Substitutions in a minibinder against a Bacteroides AHH domain-containing protein

A tryptophan in a loop was the most distinctive residue of this site on the Bacteroides AHH domain-containing protein, a surface that mixed aromatic rings with several arginines. All structures and binding outcomes here were computed, and none was measured in an assay.

Target sequence: MDVFGLRGKESFPSWMKRRKGFERHHIIPYHLKDHPIIVESGININGATNMIFLPRYESNHPTKMTHRHFRIGNEHHSAYDKEIEIELYKLSMQARLEKWSPEMMRQKILQLQHKKRRQLNNRNSYKK

Starting binder, 67 residues: MSEYDEKLKKYFSPEEFEIFKRMTEAYLGGDDEEFDAYLKHISTESIERFLEFFDQYMVSEYERRRR

Structure prediction before any mutation:
């Protein structure tokens, strides 16, 4: 799909400083910033609606209460990205069928971002 | 008034405080419809300021629980 080779250069916003023990995470993956519904919605991929701090799994695993899956990276990361791609596809089809205005597209993207933010902050979001 | 409410009230105007307090309650209660209803009436700039604050609060809560 992505032939440009720029996919691996994820960029983070300067307003969101690093925090020890946490990873800065794009709710809608950065490589989807040019997806038509994202562009038409006017949502900033590096805006606060799309950024979240997630706890990093560290050497203190015995705490048991740390946040989930960010260290398992490729398998869960890939499944999450595919889930978002499917959601954007569904929204794009609805936008076309129902002829959404840019403002409606913005609302739907904000709603998706909120739902995923809640899921990512829920310790059970990626449990088996 | 909770510690969170005190911080929220200090950081935001009185009108913003009431809205963001209710949005926080909707978020924590899992009431996505109520949260989304507030999104319809808030500028992107305002929701971004709230979410920057909210994420800092979440980070601080995780840090506190680790003690």
């Amino acid at each position: 799909m992505d032939v440009f080779g720029l996919r691996g250069k994820e960029s983070f916003p300067s307003w969101m400083k690093r925090r020890k023990g946490f990873e800065r995470h794009h709710i809608i993956p950065y490589h989807l910033k040019d997806h038509p519904i994202i562009v038409e919605s006017g949502i900033n991929i590096n805006g606060a609606t799309n950024m979240i701090f997630l706890p990093r799994y560290e050497s203190n695993h015995p705490t048991k209460m740390t946040h989930r899956h960010f260290r398992i990276g490729n398998e869960h990361h890939s499944a999450y990205d595919k889930e978002i791609e499917i959601e954007l596809y569904k929204l794009s089809m609805q936008a076309r069928l129902e002829k959404w205005s840019p403002e409606m597209m913005r609302q739907k993207i904000l709603q998706l971002q909120h739902k995923k933010r809640r899921q990512l902050n829920n310790r059970n979001s990626y449990k088996k | 008034m909770s510690e969170y409410d005190e911080k929220l009230k200090k950081y935001f105007s009185p009108e913003e405080f009431e809205i963001f307090k209710r949005m926080t309650e909707a978020y924590l209660g899992g009431d996505d419809e109520e949260f989304d209803a507030y999104l319809k009436h808030i500028s992107t700039e305002s929701i971004e300021r709230f979410l920057e604050f909210f994420d800092q609060y979440m980070v601080s809560e995780y840090e506190r629980r680790r003690r």

The binder's second and third helices met the target around His114 and Arg118, while its fourth helix ran past target Ala48 and Trp15 toward Phe22. Each mutant was made from the baseline, the best design so far, and compared with it.

1. Y27E with V59A was predicted to make binding far worse. Binder Tyr27 had rested against target His114, Arg117 and Arg118 and hydrogen-bonded to Asn121, while binder Val59 had touched target Arg19, Phe22 and Phe53. The mutant had no reliable placement. Lost packing was a plausible cause, but neither substitution could be singled out.

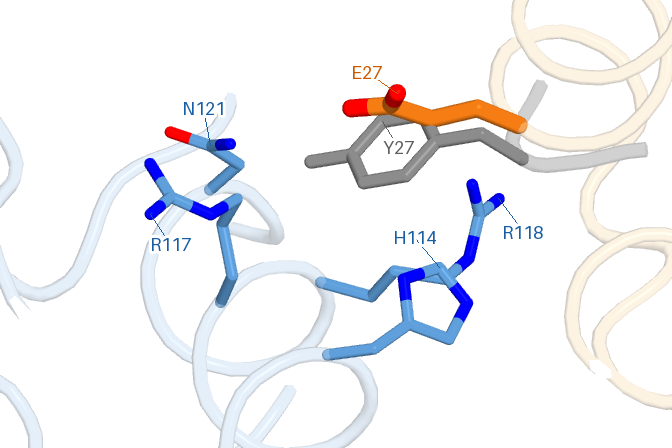
Y27E near target His114, Arg117, Arg118 and Asn121, with the old side chain gray, the new one orange and target residues blue. In every panel, a dashed line is a polar contact in that particular model; the text goes by what most predictions agree on, which may be fewer bonds.

2. It seemed that I42M with L51M left predicted affinity far lower. Binder loop residue 42 went from grazing target Arg106 to making a backbone hydrogen bond with it, and Met51 kept the leucine's contacts with target Ala48, Thr49 and Arg117. These contacts did not explain the drop.

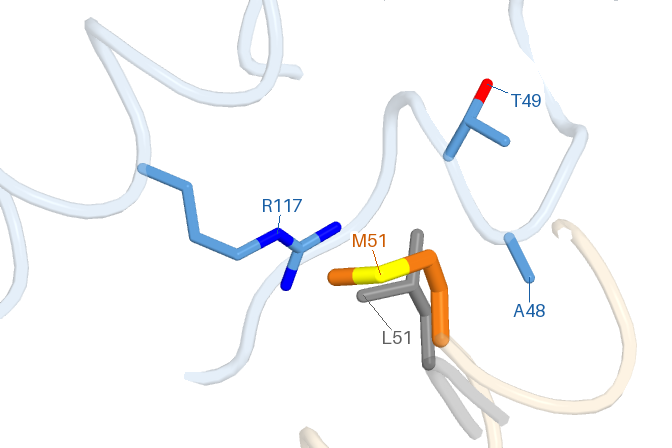
L51M beside target Ala48, Thr49 and Arg117.

3. After V59K, the binder was expected to bind much more loosely. No trustworthy pose emerged. The valine had sat against target Phe22, Phe53 and Arg19, so lysine probably brought a positive charge into an aromatic patch that already had one at its edge.

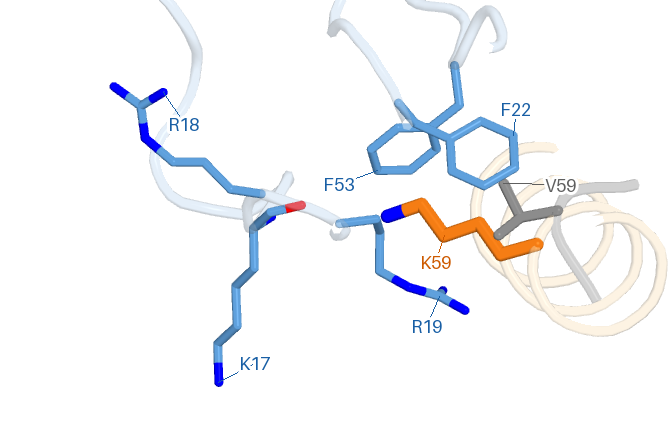
V59K laid onto the baseline pose, near target Arg19, Phe22 and Phe53.

4. D36Q with E63R made modelled binding far worse. Binder residue 36 still leaned on target Gln111, but Arg63 exchanged the glutamate's salt bridge to target Arg19 and contact with Phe22 for a hydrogen bond to the backbone of Lys20. The binder shifted, losing packing on the target at its own Asp32, Asp55 and Val59. Repulsion from target Arg19 may have contributed, though E63R was not tested alone.

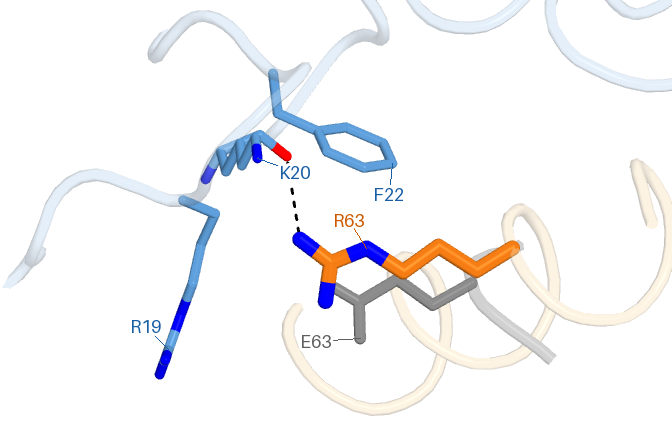
E63R with target Arg19, Lys20 and Phe22.

5. T44E with E52F appeared to leave computed affinity much lower. In the binder's fourth helix, Thr44 had hydrogen-bonded to target Arg106 and Glu52 had lain against target Trp15. A salt bridge and an aromatic pair looked possible on paper, but the complex was too uncertain to support either.

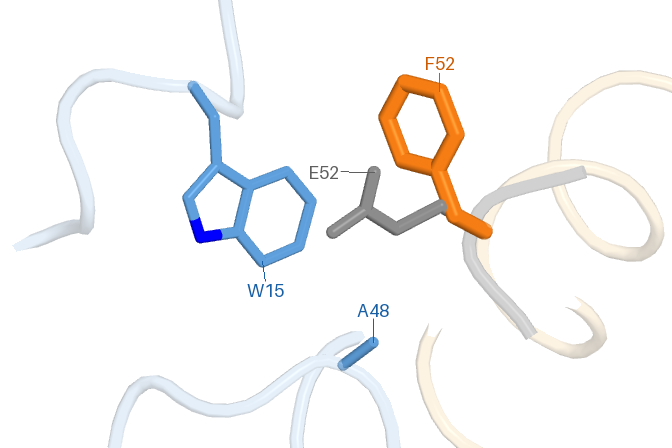
E52F next to target Trp15 and Ala48.

6. After Q56I and Y62F, the prediction was for much looser binding. Binder Gln56 had hydrogen-bonded to target Arg19, and Tyr62 had covered target Phe22 and Pro55. Both substitutions removed polar groups, but without a dependable pose it was unclear which loss mattered.

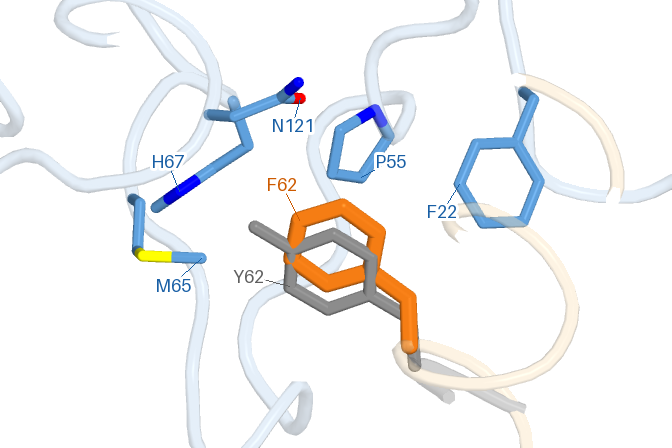
Y62F near target Phe22, Pro55 and His67.

7. L51K was predicted to make the design bind far worse. The leucine had nestled against target Ala48, Thr49 and Arg117, and the mutant could not be placed with confidence. A long, positive side chain was probably a poor fit so close to that arginine.

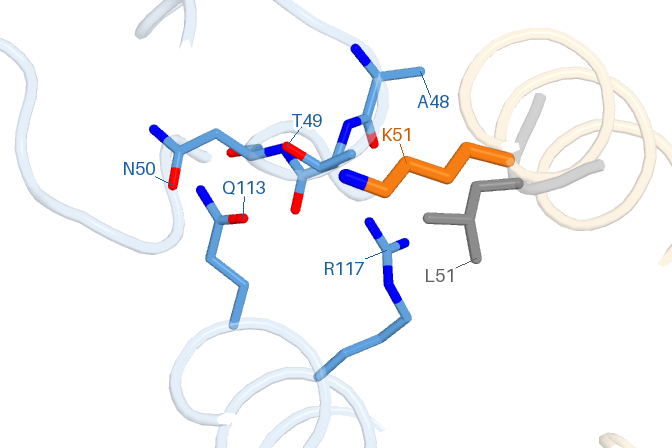
L51K laid onto the baseline pose, near target Ala48, Thr49 and Arg117.

8. E52M seemed to leave predicted affinity lower. Methionine kept the contact with target Trp15 and added one with Ala48, so extra packing did not mean a better design. Perhaps the glutamate's negative charge had suited this arginine-rich site.

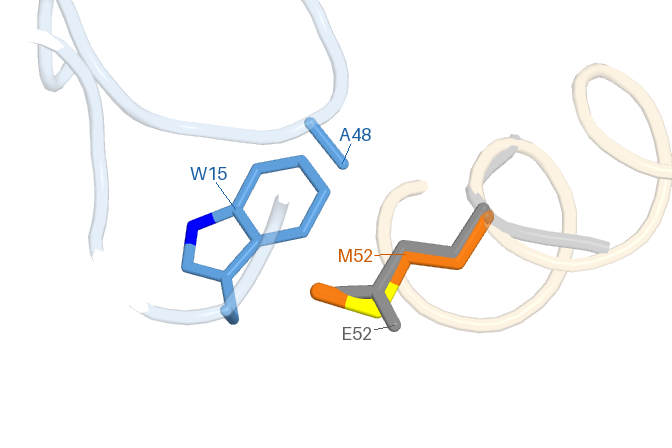
E52M beside target Trp15 and Ala48.

9. After E48L and E52I, the binder was expected to hold on far more weakly. These glutamates, one helical turn apart, had touched target Ala48 and Trp15 respectively. No clear binding position remained, possibly because two hydrophobic replacements spoiled the charge match with the target.

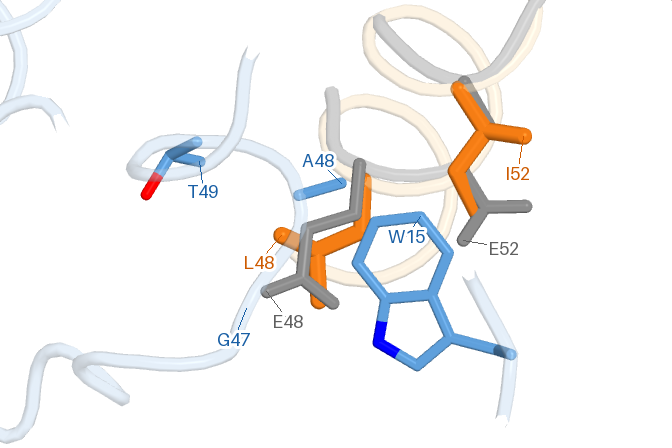
E48L and E52I laid onto the baseline pose, near target Trp15, Gly47, Ala48 and Thr49.

10. I42E with E48M made computed binding far worse. Binder Ile42 had only brushed target Arg106, while Glu48 had rested on target Ala48. The pair effectively moved an acid from the fourth helix to the preceding loop, but the pose was too doubtful to reveal a cause.

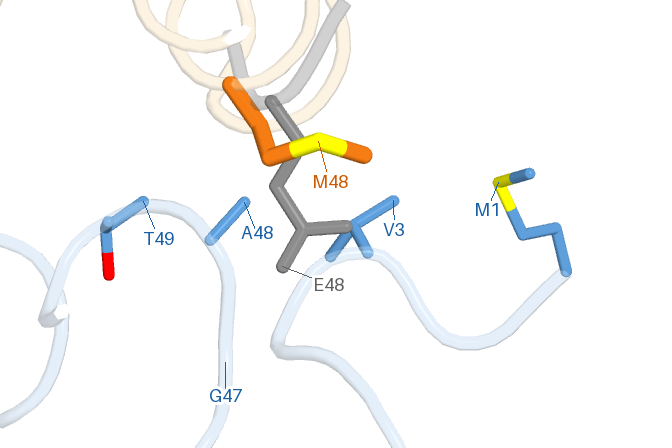
E48M near target Gly47, Ala48 and Thr49.

11. It seemed that Y27D with D55T left predicted affinity about where it was. Binder Asp27 hydrogen-bonded to target His114 and, through its backbone, to Arg118, but packed only against the latter. Binder Thr55 traded contact with target Ile52 for Trp15 and Phe53, and the salt bridge to Arg117 for a hydrogen bond. Binder Gln56 switched from target Arg19 to Trp15, Asp32 lost its hydrogen bond to target His114, and Met58 left target Asn121. Gains and losses may have cancelled, and neither substitution was kept.

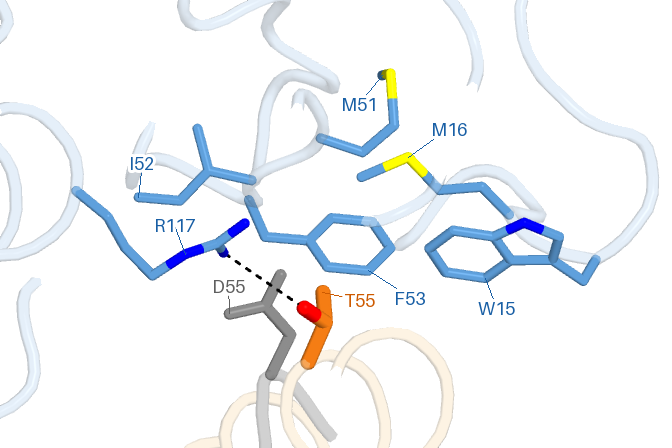
D55T among target Trp15, Ile52, Phe53 and Arg117.

12. After D32E and Y62L, modelled binding was much looser. Binder Asp32, in the third helix, had hydrogen-bonded to target His114 and formed a salt bridge with Arg118, while binder Tyr62 had met target Phe22 and Pro55. Either the longer acid or the missing ring could have upset the fit, and no credible pose settled the question.

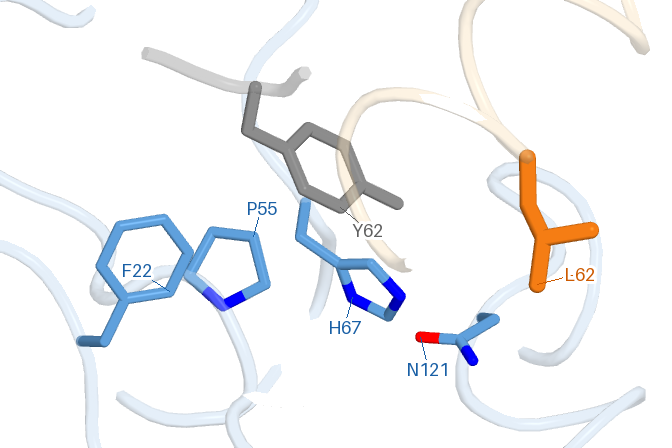
Y62L laid onto the baseline pose, near target Phe22 and Pro55.

13. Y27W with F35Y was predicted to make binding far worse. Both original binder rings had pressed against target His114. Enlarging them together may have crowded that histidine, although the mutant's placement was unreliable.

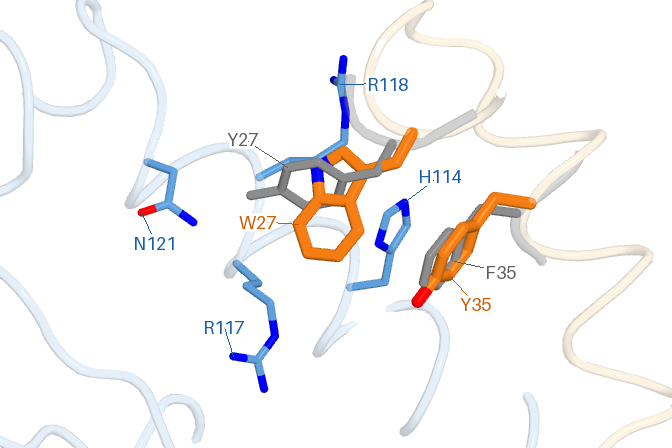
Y27W and F35Y with target His114, Arg117, Arg118 and Asn121.

14. D55N with R66N appeared to leave predicted affinity higher. Binder Asp55 had touched target Ile52 and formed a salt bridge with Arg117. Asn55 instead lay against target Trp15 and Phe53 and hydrogen-bonded to both Arg117 and the backbone of Met51. An amide can donate as well as accept hydrogen bonds, which may have suited this spot. Binder residue 66 lost its faint contact with target Glu58 and Asn60, and binder Glu48 gained one with target Gly47. The credit could not be divided, and both substitutions entered the baseline.

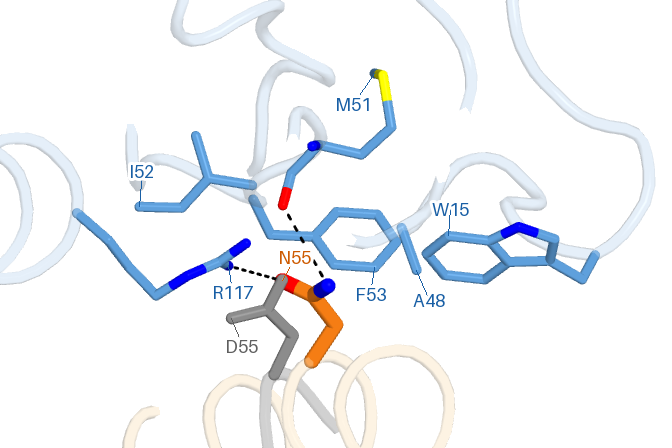
D55N among target Trp15, Met51, Ile52, Phe53 and Arg117.

15. After L39Q, the binder was expected to bind more tightly. This third-helix position touched target Leu110 both before and after, so the contacts offered no explanation. Glutamine may simply have been more comfortable near target Gln107 and Gln111. It was carried forward.

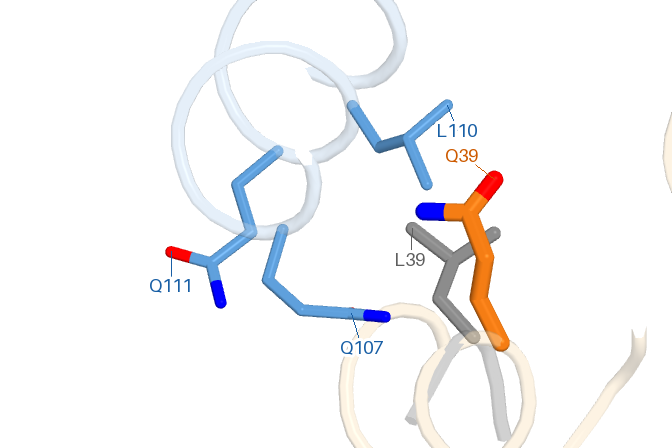
L39Q beside target Gln107, Leu110 and Gln111.

16. L51A with Q56D made modelled binding better. Binder Ala51 still touched target Ala48 and Thr49, while Asp56 turned a hydrogen bond with target Arg19 into a salt bridge. Binder Glu48 gained a hydrogen bond to the backbone of target Ala48, although binder Lys40 and Asn55 lost contact with target Gln107 and Trp15 respectively. Reduced bulk, the new charge pair or both may have helped, and both substitutions were kept.

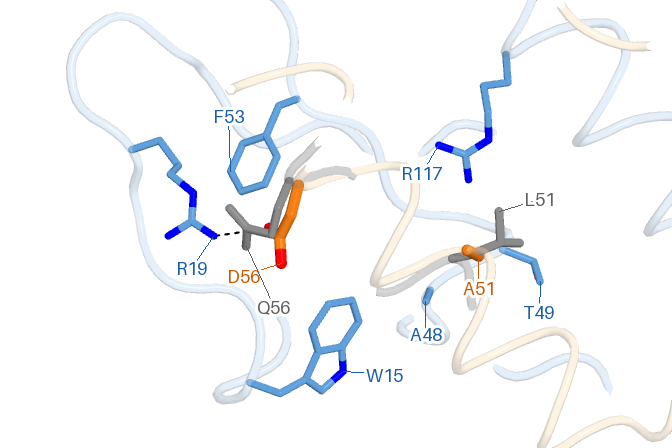
L51A and Q56D with target Trp15, Arg19, Ala48 and Thr49.

The best design carried L39Q, L51A, D55N, Q56D and R66N. It had a confidently modelled interface and was predicted to bind far better than the start.

Final sequence: MSEYDEKLKKYFSPEEFEIFKRMTEAYLGGDDEEFDAYQKHISTESIERFAEFFNDYMVSEYERRNR

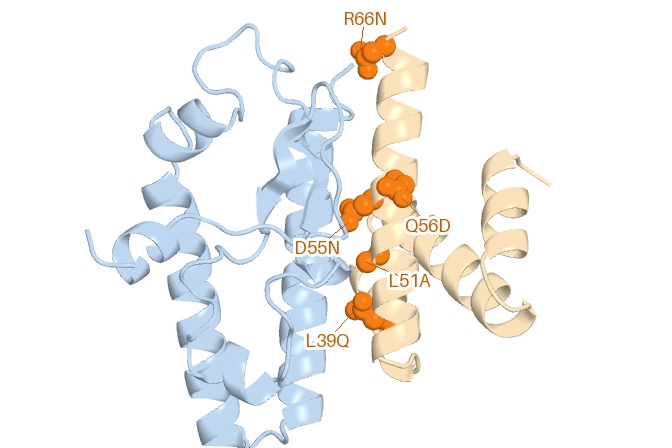
The whole final complex, with the target pale blue, the binder pale orange and side chains that differ from the start as orange spheres.

Overall, the predictions favored a binder that held two patches. On the target's helical patch around His114, Arg117 and Arg118, the best design used aromatic Tyr27, Phe35 and Phe54 with the short acid Asp32. Around target Phe22, it used compact, nonpolar Val59 and aromatic Tyr62. Between the patches, the favored binder had a small residue at 51, a neutral amide at 55 and an acid at 56 facing target Arg19, though each arrived as part of a pair. Single substitutions supported glutamine over leucine at 39, and glutamate over methionine at 52 beside target Trp15.

The clearest thing to avoid, by these predictions, was lysine at binder position 51 or 59. Mutants that replaced the binder's acids at 48 or 52 with hydrophobic residues also consistently lost ground. Arginine at 63 and larger rings at 27 and 35 looked unfavorable too, though that evidence came only from paired substitutions.